Engineer: A lone tryptophan sits near the end of our target, the citrate lyase acyl carrier protein from Spirochaetota.

The target is: MNIVHEASSGTNESGDARITVSPNPSGGLSLELRGPSVARYGDDIRAAALSTLGSLGVTDATVSITEKGALDATIRARLAAACGRAADVGVTPWEAFK

The starting minibinder is: GKRKMTKKERKKILKKIRKDLKKFRSDEDTDEIMNYLNSLPDKEFQKLMKKDYKKIKEHGFNLGIEFDKKDPESLENKLDEIFEN

The two are predicted to dock like this:
């Protein structure tokens, strides 16, 4: 999956995350993570994000995650949707997780 | 979790998740999470719910999902039925 423009998913509500995906002209993955869960769960959130990107075949992107106590389910869903939008996929890429 | 979640249990959990998400989110923002969850094989869904259940049970973590232990229909109590031995 090729990331071709910036796109976002999610909300700023408690228990949610706002995720922005954009092209990375330097190549590879760059992941920025902020939120109240990061001190305790930062490694888990990064692992959830990397697993999701791997399932979608995203190898080059800049990803920004801002969360307020988001569950792994929420992180994964929002990131997948943001990637689908940023790659101009007409249908969100849910088939990659079957 | 030693035991396998049934499809009936999965359906009940998904209904509760959808209900809780809709309290503060548009239908589109809710459907985005639900579409992801519905895409998972049963094994991967259970694995994900068990991981999130651990976060739900830890102190000081408030997920914006309703966690009233007195409500037998709360997400926490539904997950307790599956993962608490």
């Amino acid at each position: 999956m090729n990331i071709v423009h910036e796109a976002s998913s999610g909300t700023n509500e408690s228990g949610d995350a706002r995720i922005t995906v954009s092209p990375n002209p330097s190549g590879g993955l760059s992941l920025e993570l902020r939120g109240p869960s990061v001190a305790r769960y930062g490694d888990d959130i990064r692992a959830a994000a990397l697993s999701t990107l791997g399932s979608l075949g995203v190898t080059d992107a800049t990803v920004s995650i801002t969360e307020k106590g988001a569950l792994d389910a929420t992180i994964r869903a929002r990131l997948a949707a943001a990637c689908g939008r940023a790659a101009d996929v007409g249908v969100t890429p849910w088939e990659a997780f079957k | 979790g030693k035991r396998k979640m049934t499809k009936k249990e999965r359906k009940k959990i998904l209904k509760k998740i959808r209900k809780d998400l809709k309290k503060f989110r548009s239908d589109e923002d809710t459907d985005e999470i639900m579409n992801y969850l519905n895409s998972l094989p049963d094994k991967e869904f259970q694995k994900l719910m068990k991981k999130d259940y651990k976060k739900i049970k830890e102190h000081g973590f408030n997920l914006g999902i309703e966690f009233d232990k007195k409500d037998p229909e709360s997400l926490e109590n539904k997950l307790d039925e599956i993962f608490e031995n």

Analyst: Every structure and outcome here comes from prediction, with no binding measured. Changed residues are the binder's, and the partners they touch are the target's.

Engineer: What about Ile33Glu+Lys51Ala+Asp52Leu? Ile33 in helix 2 rests on Ala77 and Arg78. In helix 3, Lys51 pairs with Asp72, and Asp52 hydrogen-bonds to the backbone of Asp72 and Ala73.

Analyst: The calculation strongly disfavors it. Glu33 hydrogen-bonds to Thr74, but Ala51 loses touch and Leu52 merely meets Leu71. Losing those backbone bonds may be costly.

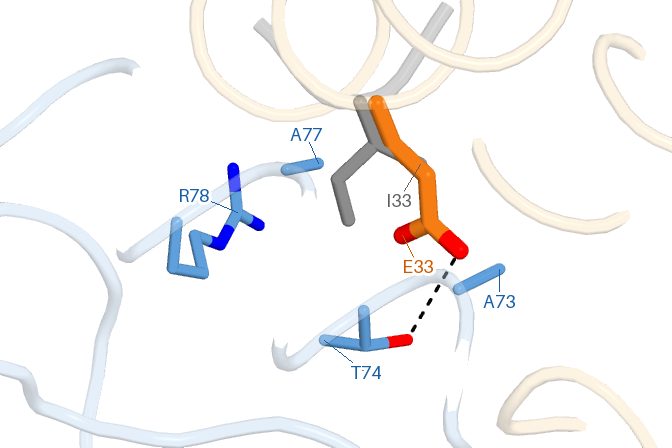
Ile33Glu near Thr74, Ala77 and Arg78, with the old side chain gray, the new orange and target residues blue. Only one of the repeated predictions is pictured each time, with dashes for its possible hydrogen bonds; the discussion ignores those that don't recur across predictions.

Engineer: And Arg25His+Tyr36Ile+Lys55Ile? Loop residue Arg25 engages Asp16 and Ser14's backbone. Tyr36 in helix 2 nestles among Arg76, Ala77, Trp94 and Phe97, while Lys55 in helix 3 touches Tyr41, Leu71 and Asp72.

Analyst: It is a far poorer predicted binder, with no reliable placement. Removing an aromatic ring and two positive charges may be too much.

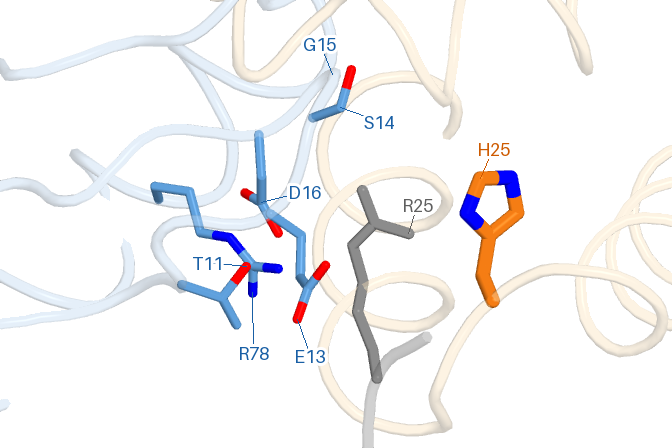
Arg25His, overlaid on the earlier pose, near Ser14 and Asp16.

Engineer: Suppose we take Arg25His+Lys51Glu+Leu63Met, where loop residue Leu63 touches Leu71?

Analyst: The prediction is essentially unchanged, so the starting design remains the incumbent. His25 leans on Asp16, Met63 keeps Leu71, and Glu51 disengages. The old salt bridges at 25 and 51 seem dispensable here.

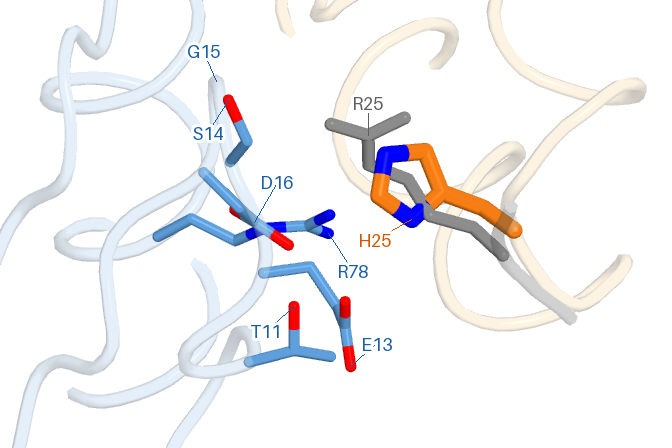
Arg25His near Ser14 and Asp16.

Engineer: How about Arg25Lys+Ser39Val+Leu48Trp? Ser39 in helix 2 touches Trp94, and Leu48 in helix 3 covers Asp72 and Ala73.

Analyst: This candidate is heavily disfavored. Lys25 keeps the Asp16 salt bridge but loses Ser14, and Val39 adds Lys98. Trp48 shifts to Arg76, perhaps too bulky for leucine's place.

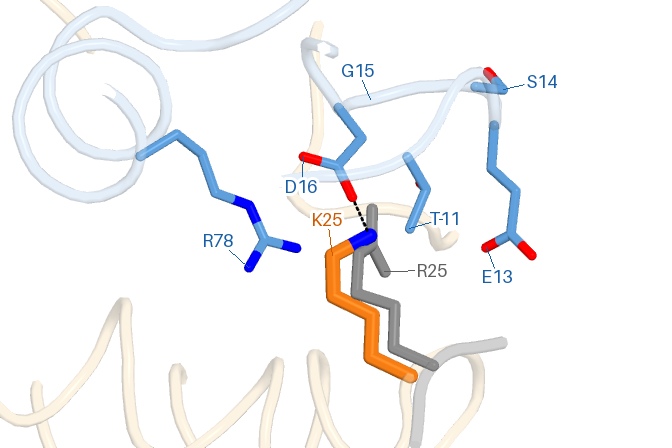
Arg25Lys near Ser14, Asp16 and Arg78.

Engineer: What of Asp29Leu+Glu32Asp+Leu63Phe? In helix 2, Asp29 touches Thr11 and Arg78, and Glu32 pairs with Arg78 and Arg85. Leu63 meets Leu71.

Analyst: It is a better predicted binder and becomes the incumbent. Leu29 lies against Asp16 and Arg78, Asp32 keeps Arg78, and Phe63 spans Leu71 and Ala73. The binder's Arg25 switches to Glu13, and its Glu28 gains Arg78. Added nonpolar contact may help, though no change is isolated.

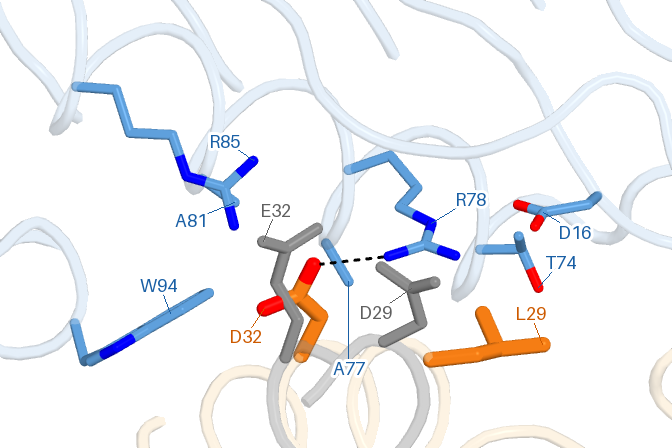
Glu32Asp and Asp29Leu near Asp16, Arg78 and Arg85.

Engineer: From there, Ile33His+Ser39Asp+Lys55Gln? Ile33 now touches Thr74, Ser39 meets Trp94 and Lys98, and Lys55 pairs with Asp72.

Analyst: Predicted binding falls sharply, and the pose is uncertain. Glutamine cannot form lysine's salt bridge, which is one possible cause.

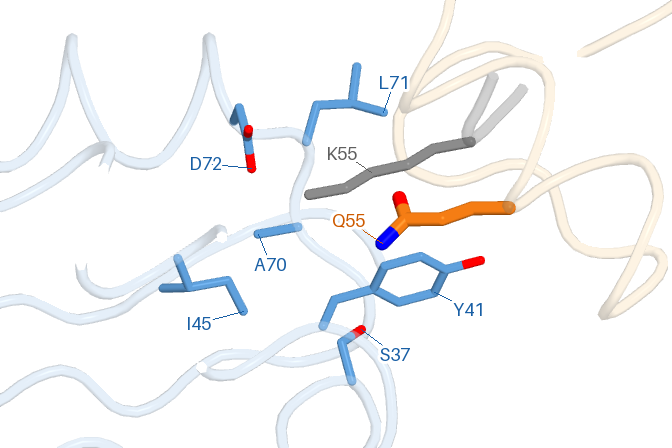
Lys55Gln near Tyr41, Leu71 and Asp72.

Engineer: And Tyr36Phe+Lys55Tyr+Glu58Asp? Tyr36 adjoins Trp94, Lys55 holds Asp72, and Glu58 in helix 3 bonds with Arg40 and Tyr41.

Analyst: The calculation disfavors it. Phe36 retains the ring's contacts, while Tyr55 hydrogen-bonds to Ser37 but gives up Asp72. The shorter Asp58 scarcely reaches its partners, so lost charge pairs are a plausible explanation.

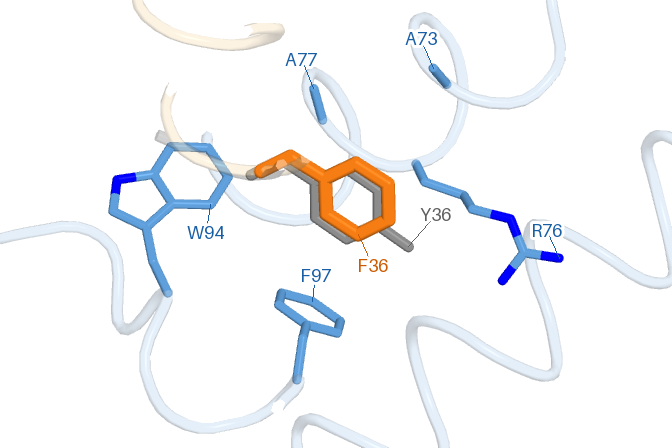
Tyr36Phe near Arg76, Trp94 and Phe97.

Engineer: What about Tyr36Phe+Leu37Glu+Gly64Leu? Next to Tyr36, Leu37 grazes Ala73, and loop residue Gly64 brushes Ser14 and Gly15.

Analyst: That gives a much poorer predicted binder in a shifted pose. Phe36 again keeps its partners, Glu37 stays marginal and Leu64 finds no lasting contact. The binder's Arg25 and Lys55 lose their salt bridges, possibly because replacing glycine distorts the loop.

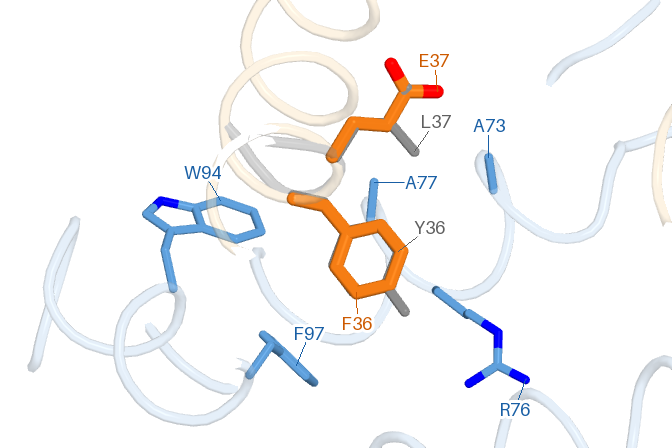
Tyr36Phe and Leu37Glu near Ala73, Trp94 and Phe97.

Engineer: Consider Arg25Glu+Glu28Lys+Leu48Phe. Arg25 pairs with Glu13, Glu28 in helix 2 pairs with Arg78 and Arg85, and Leu48 covers Asp72, Ala73 and Arg76.

Analyst: It is strongly disfavored. Glu25 loses Glu13, Lys28 sits near Arg85, and Phe48 keeps only Ala73. The charge reversals probably trade attraction for repulsion.

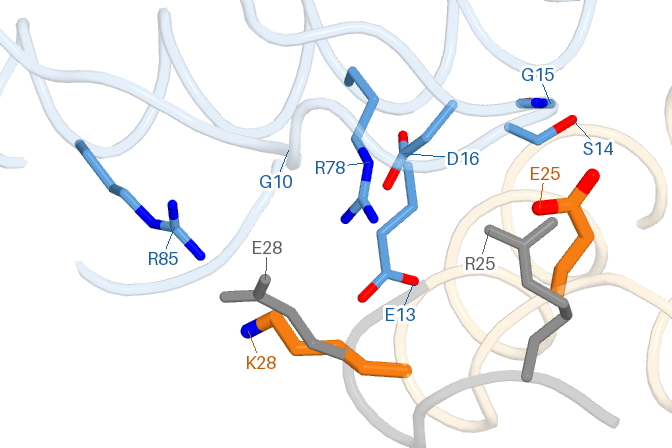
Arg25Glu and Glu28Lys near Glu13, Arg78 and Arg85.

Engineer: How does Asn35Trp+Ser39Tyr+Phe63Ser fare? Asn35 and Ser39 lie against Trp94 from helix 2, and Phe63 covers Leu71 and Ala73.

Analyst: The calculation goes heavily against it. Both new rings touch Trp94, but Ser63 loses Ala73, the pose moves, and the binder's Glu58 releases Arg40 and Tyr41. Extra bulk or the missing phenyl ring could unseat the binder.

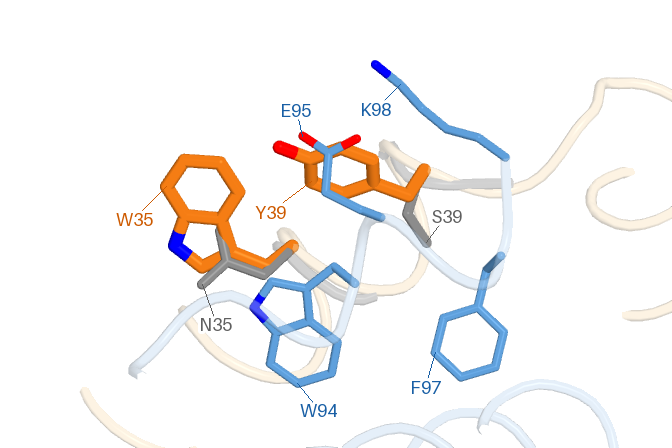
Ser39Tyr and Asn35Trp near Trp94 and Lys98.

Engineer: And Arg25Met+Glu28Val+Asp52Glu? The first two remove partners of Glu13, Arg78 and Arg85, while Asp52 holds the backbone of Asp72 and Ala73.

Analyst: The predicted binder is far poorer. Met25 touches Arg78, Val28 disengages, and Glu52 keeps the Asp72 backbone bond but not Ala73's. Besides the lost salt bridges, glutamate may be too long here.

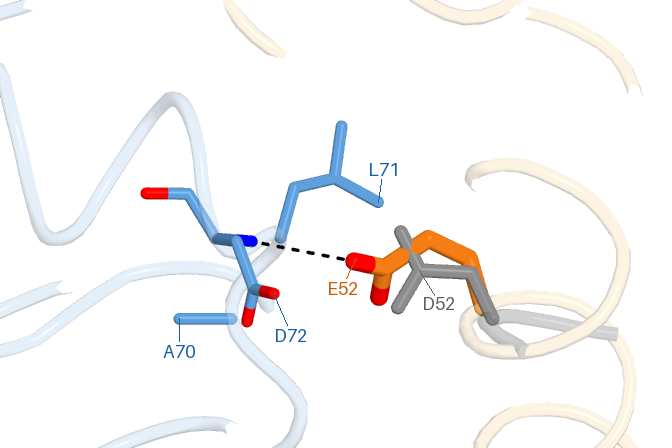
Asp52Glu near Leu71 and Asp72, with the old binder overlaid on the new pose.

Engineer: What of Ile33Val+His59Leu+Asn62Ser? Ile33 touches Thr74, His59 in helix 3 hydrogen-bonds to Tyr41, and loop residue Asn62 has no lasting partner.

Analyst: The calculation favors it, making it the incumbent. Leu59 settles on Gly69, while Val33 and Ser62 only skim the target. The binder's Lys55 gains a hydrogen bond to Ala70's backbone. A closer fit against that target loop may be the benefit, though the credit cannot be divided.

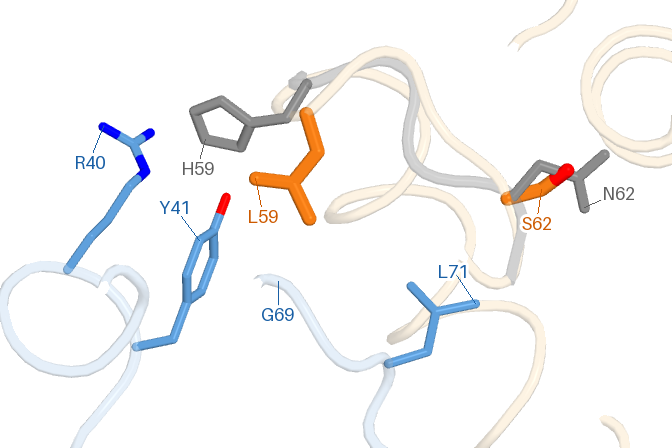
His59Leu and Asn62Ser near Tyr41, Gly69 and Leu71.

Engineer: Building on that, Tyr36Leu+Leu40Thr+Leu48Lys? Tyr36 adjoins Trp94 and Phe97, loop residue Leu40 grazes Phe97, and Leu48 covers Asp72 and Ala73.

Analyst: It is sharply disfavored, with no dependable pose. As with isoleucine earlier, leucine at 36 may be unable to replace a flat ring, though other changes accompany both.

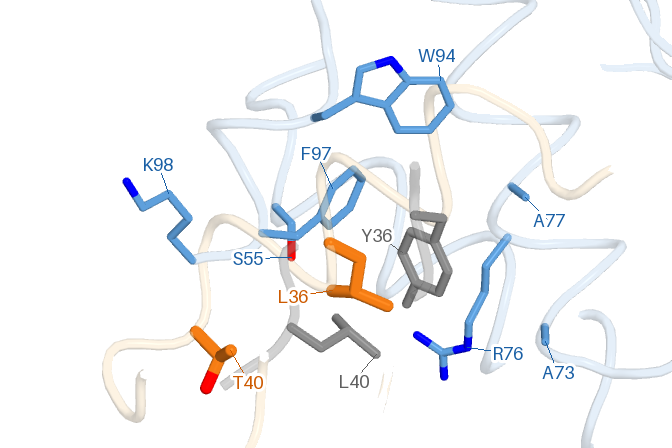
Tyr36Leu and Leu40Thr, overlaid on the earlier pose, near Trp94 and Phe97.

Engineer: Then Lys55Asn+Glu58Asp+Phe63Met? Lys55 and Glu58 pair with Asp72 and Arg40, and Phe63 covers Leu71 and Ala73.

Analyst: Expected binding is much weaker. Asn55 and Asp58 only brush Tyr41, and Met63 moves to Gly69. The shorter polar side chains apparently cannot span the gap.

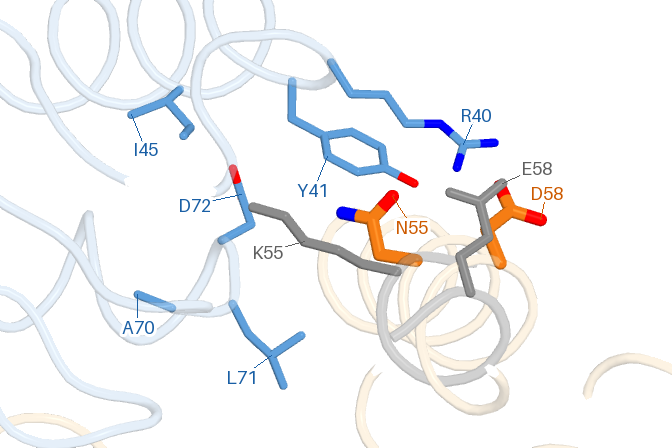
Lys55Asn and Glu58Asp near Arg40, Tyr41 and Asp72.

Engineer: How about Lys51Arg+Asp52Gln+Glu58Val? Lys51 now pairs with Asp44, Asp52 grips the backbone of Asp72 and Ala73, and Glu58 holds Arg40 and Tyr41.

Analyst: This one is strongly disfavored. Arg51 pairs with Asp72 but approaches Arg76, while Gln52 and Val58 hardly touch. Helix 3 probably loses too many polar anchors.

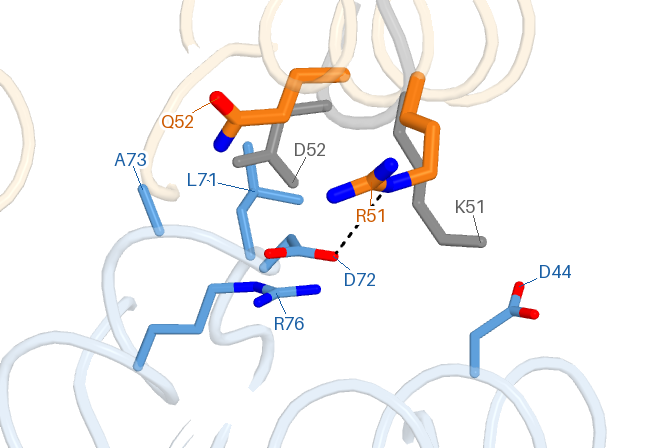
Asp52Gln and Lys51Arg near Asp44, Asp72 and Arg76.

Engineer: And Arg25Tyr+Val33Leu+Leu40Arg? Arg25 holds Glu13 and Ser14, Val33 skims Thr74 and Ala77, and Leu40 grazes Phe97.

Analyst: It is a far poorer predicted binder. Its placement is unreliable, so contacts cannot explain why.

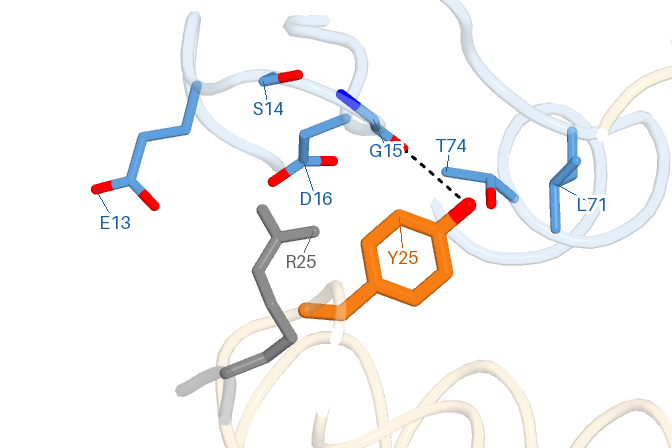
Arg25Tyr near Glu13, Ser14 and Asp16.

Engineer: What about Leu29Lys+Leu48Val+Glu58Tyr? Leu29 rests on Arg78, Leu48 on Asp72 and Ala73, and Glu58 bonds with Arg40 and Tyr41.

Analyst: The calculation disfavors it by a wide margin. Lys29 loses contact, perhaps repelled by Arg78. The smaller Val48 keeps only Ala73, and Tyr58 touches both old partners without the polar bonds.

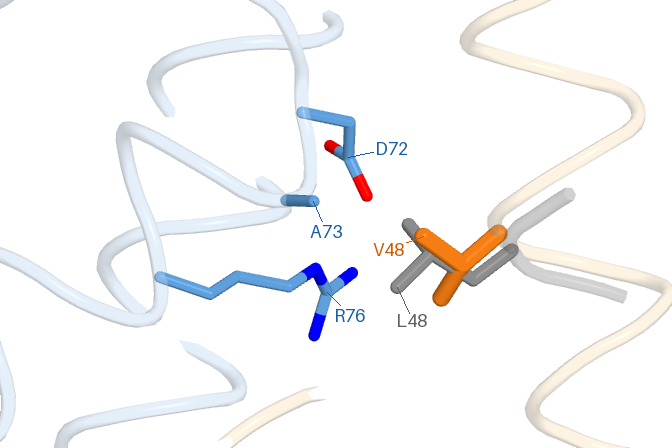
Leu48Val near Asp72, Ala73 and Arg76.

Engineer: Which design comes out best?

Analyst: The incumbent, carrying Asp29Leu+Glu32Asp+Ile33Val+His59Leu+Asn62Ser+Leu63Phe, is a far better predicted binder than the start, with a confidently modelled interface.

Its sequence is: GKRKMTKKERKKILKKIRKDLKKFRSDELTDDVMNYLNSLPDKEFQKLMKKDYKKIKELGFSFGIEFDKKDPESLENKLDEIFEN

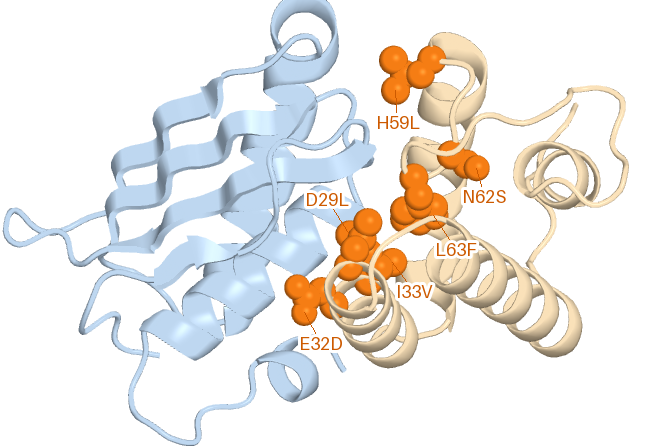
The final complex, with the target pale blue, the binder pale orange and changed side chains as orange spheres.

Engineer: So what does this target want?

Analyst: On helix 2, the predictions favor an aromatic ring at 36 against the target's Trp94 and Phe97, acids at 28 and 32 facing its Arg78 and Arg85, and leucine at 29. Arginine at 25 suits the target's Glu13, although histidine is tolerated in one early candidate.

On helix 3, they favor leucine at 48, a short aspartate at 52 for the backbone of the target's Asp72 and Ala73, and long charged side chains at 55 and 58: lysine for Asp72, glutamate for Arg40. Leucine at 59 and phenylalanine at 63 cover the target's Gly69, Leu71 and Ala73.

They argue against positive charges facing Arg78 and Arg85, shortening 55 or 58, losing the ring at 36, and extra bulk at 35, 39 or 48. Because changes always come in groups, these preferences remain inferences.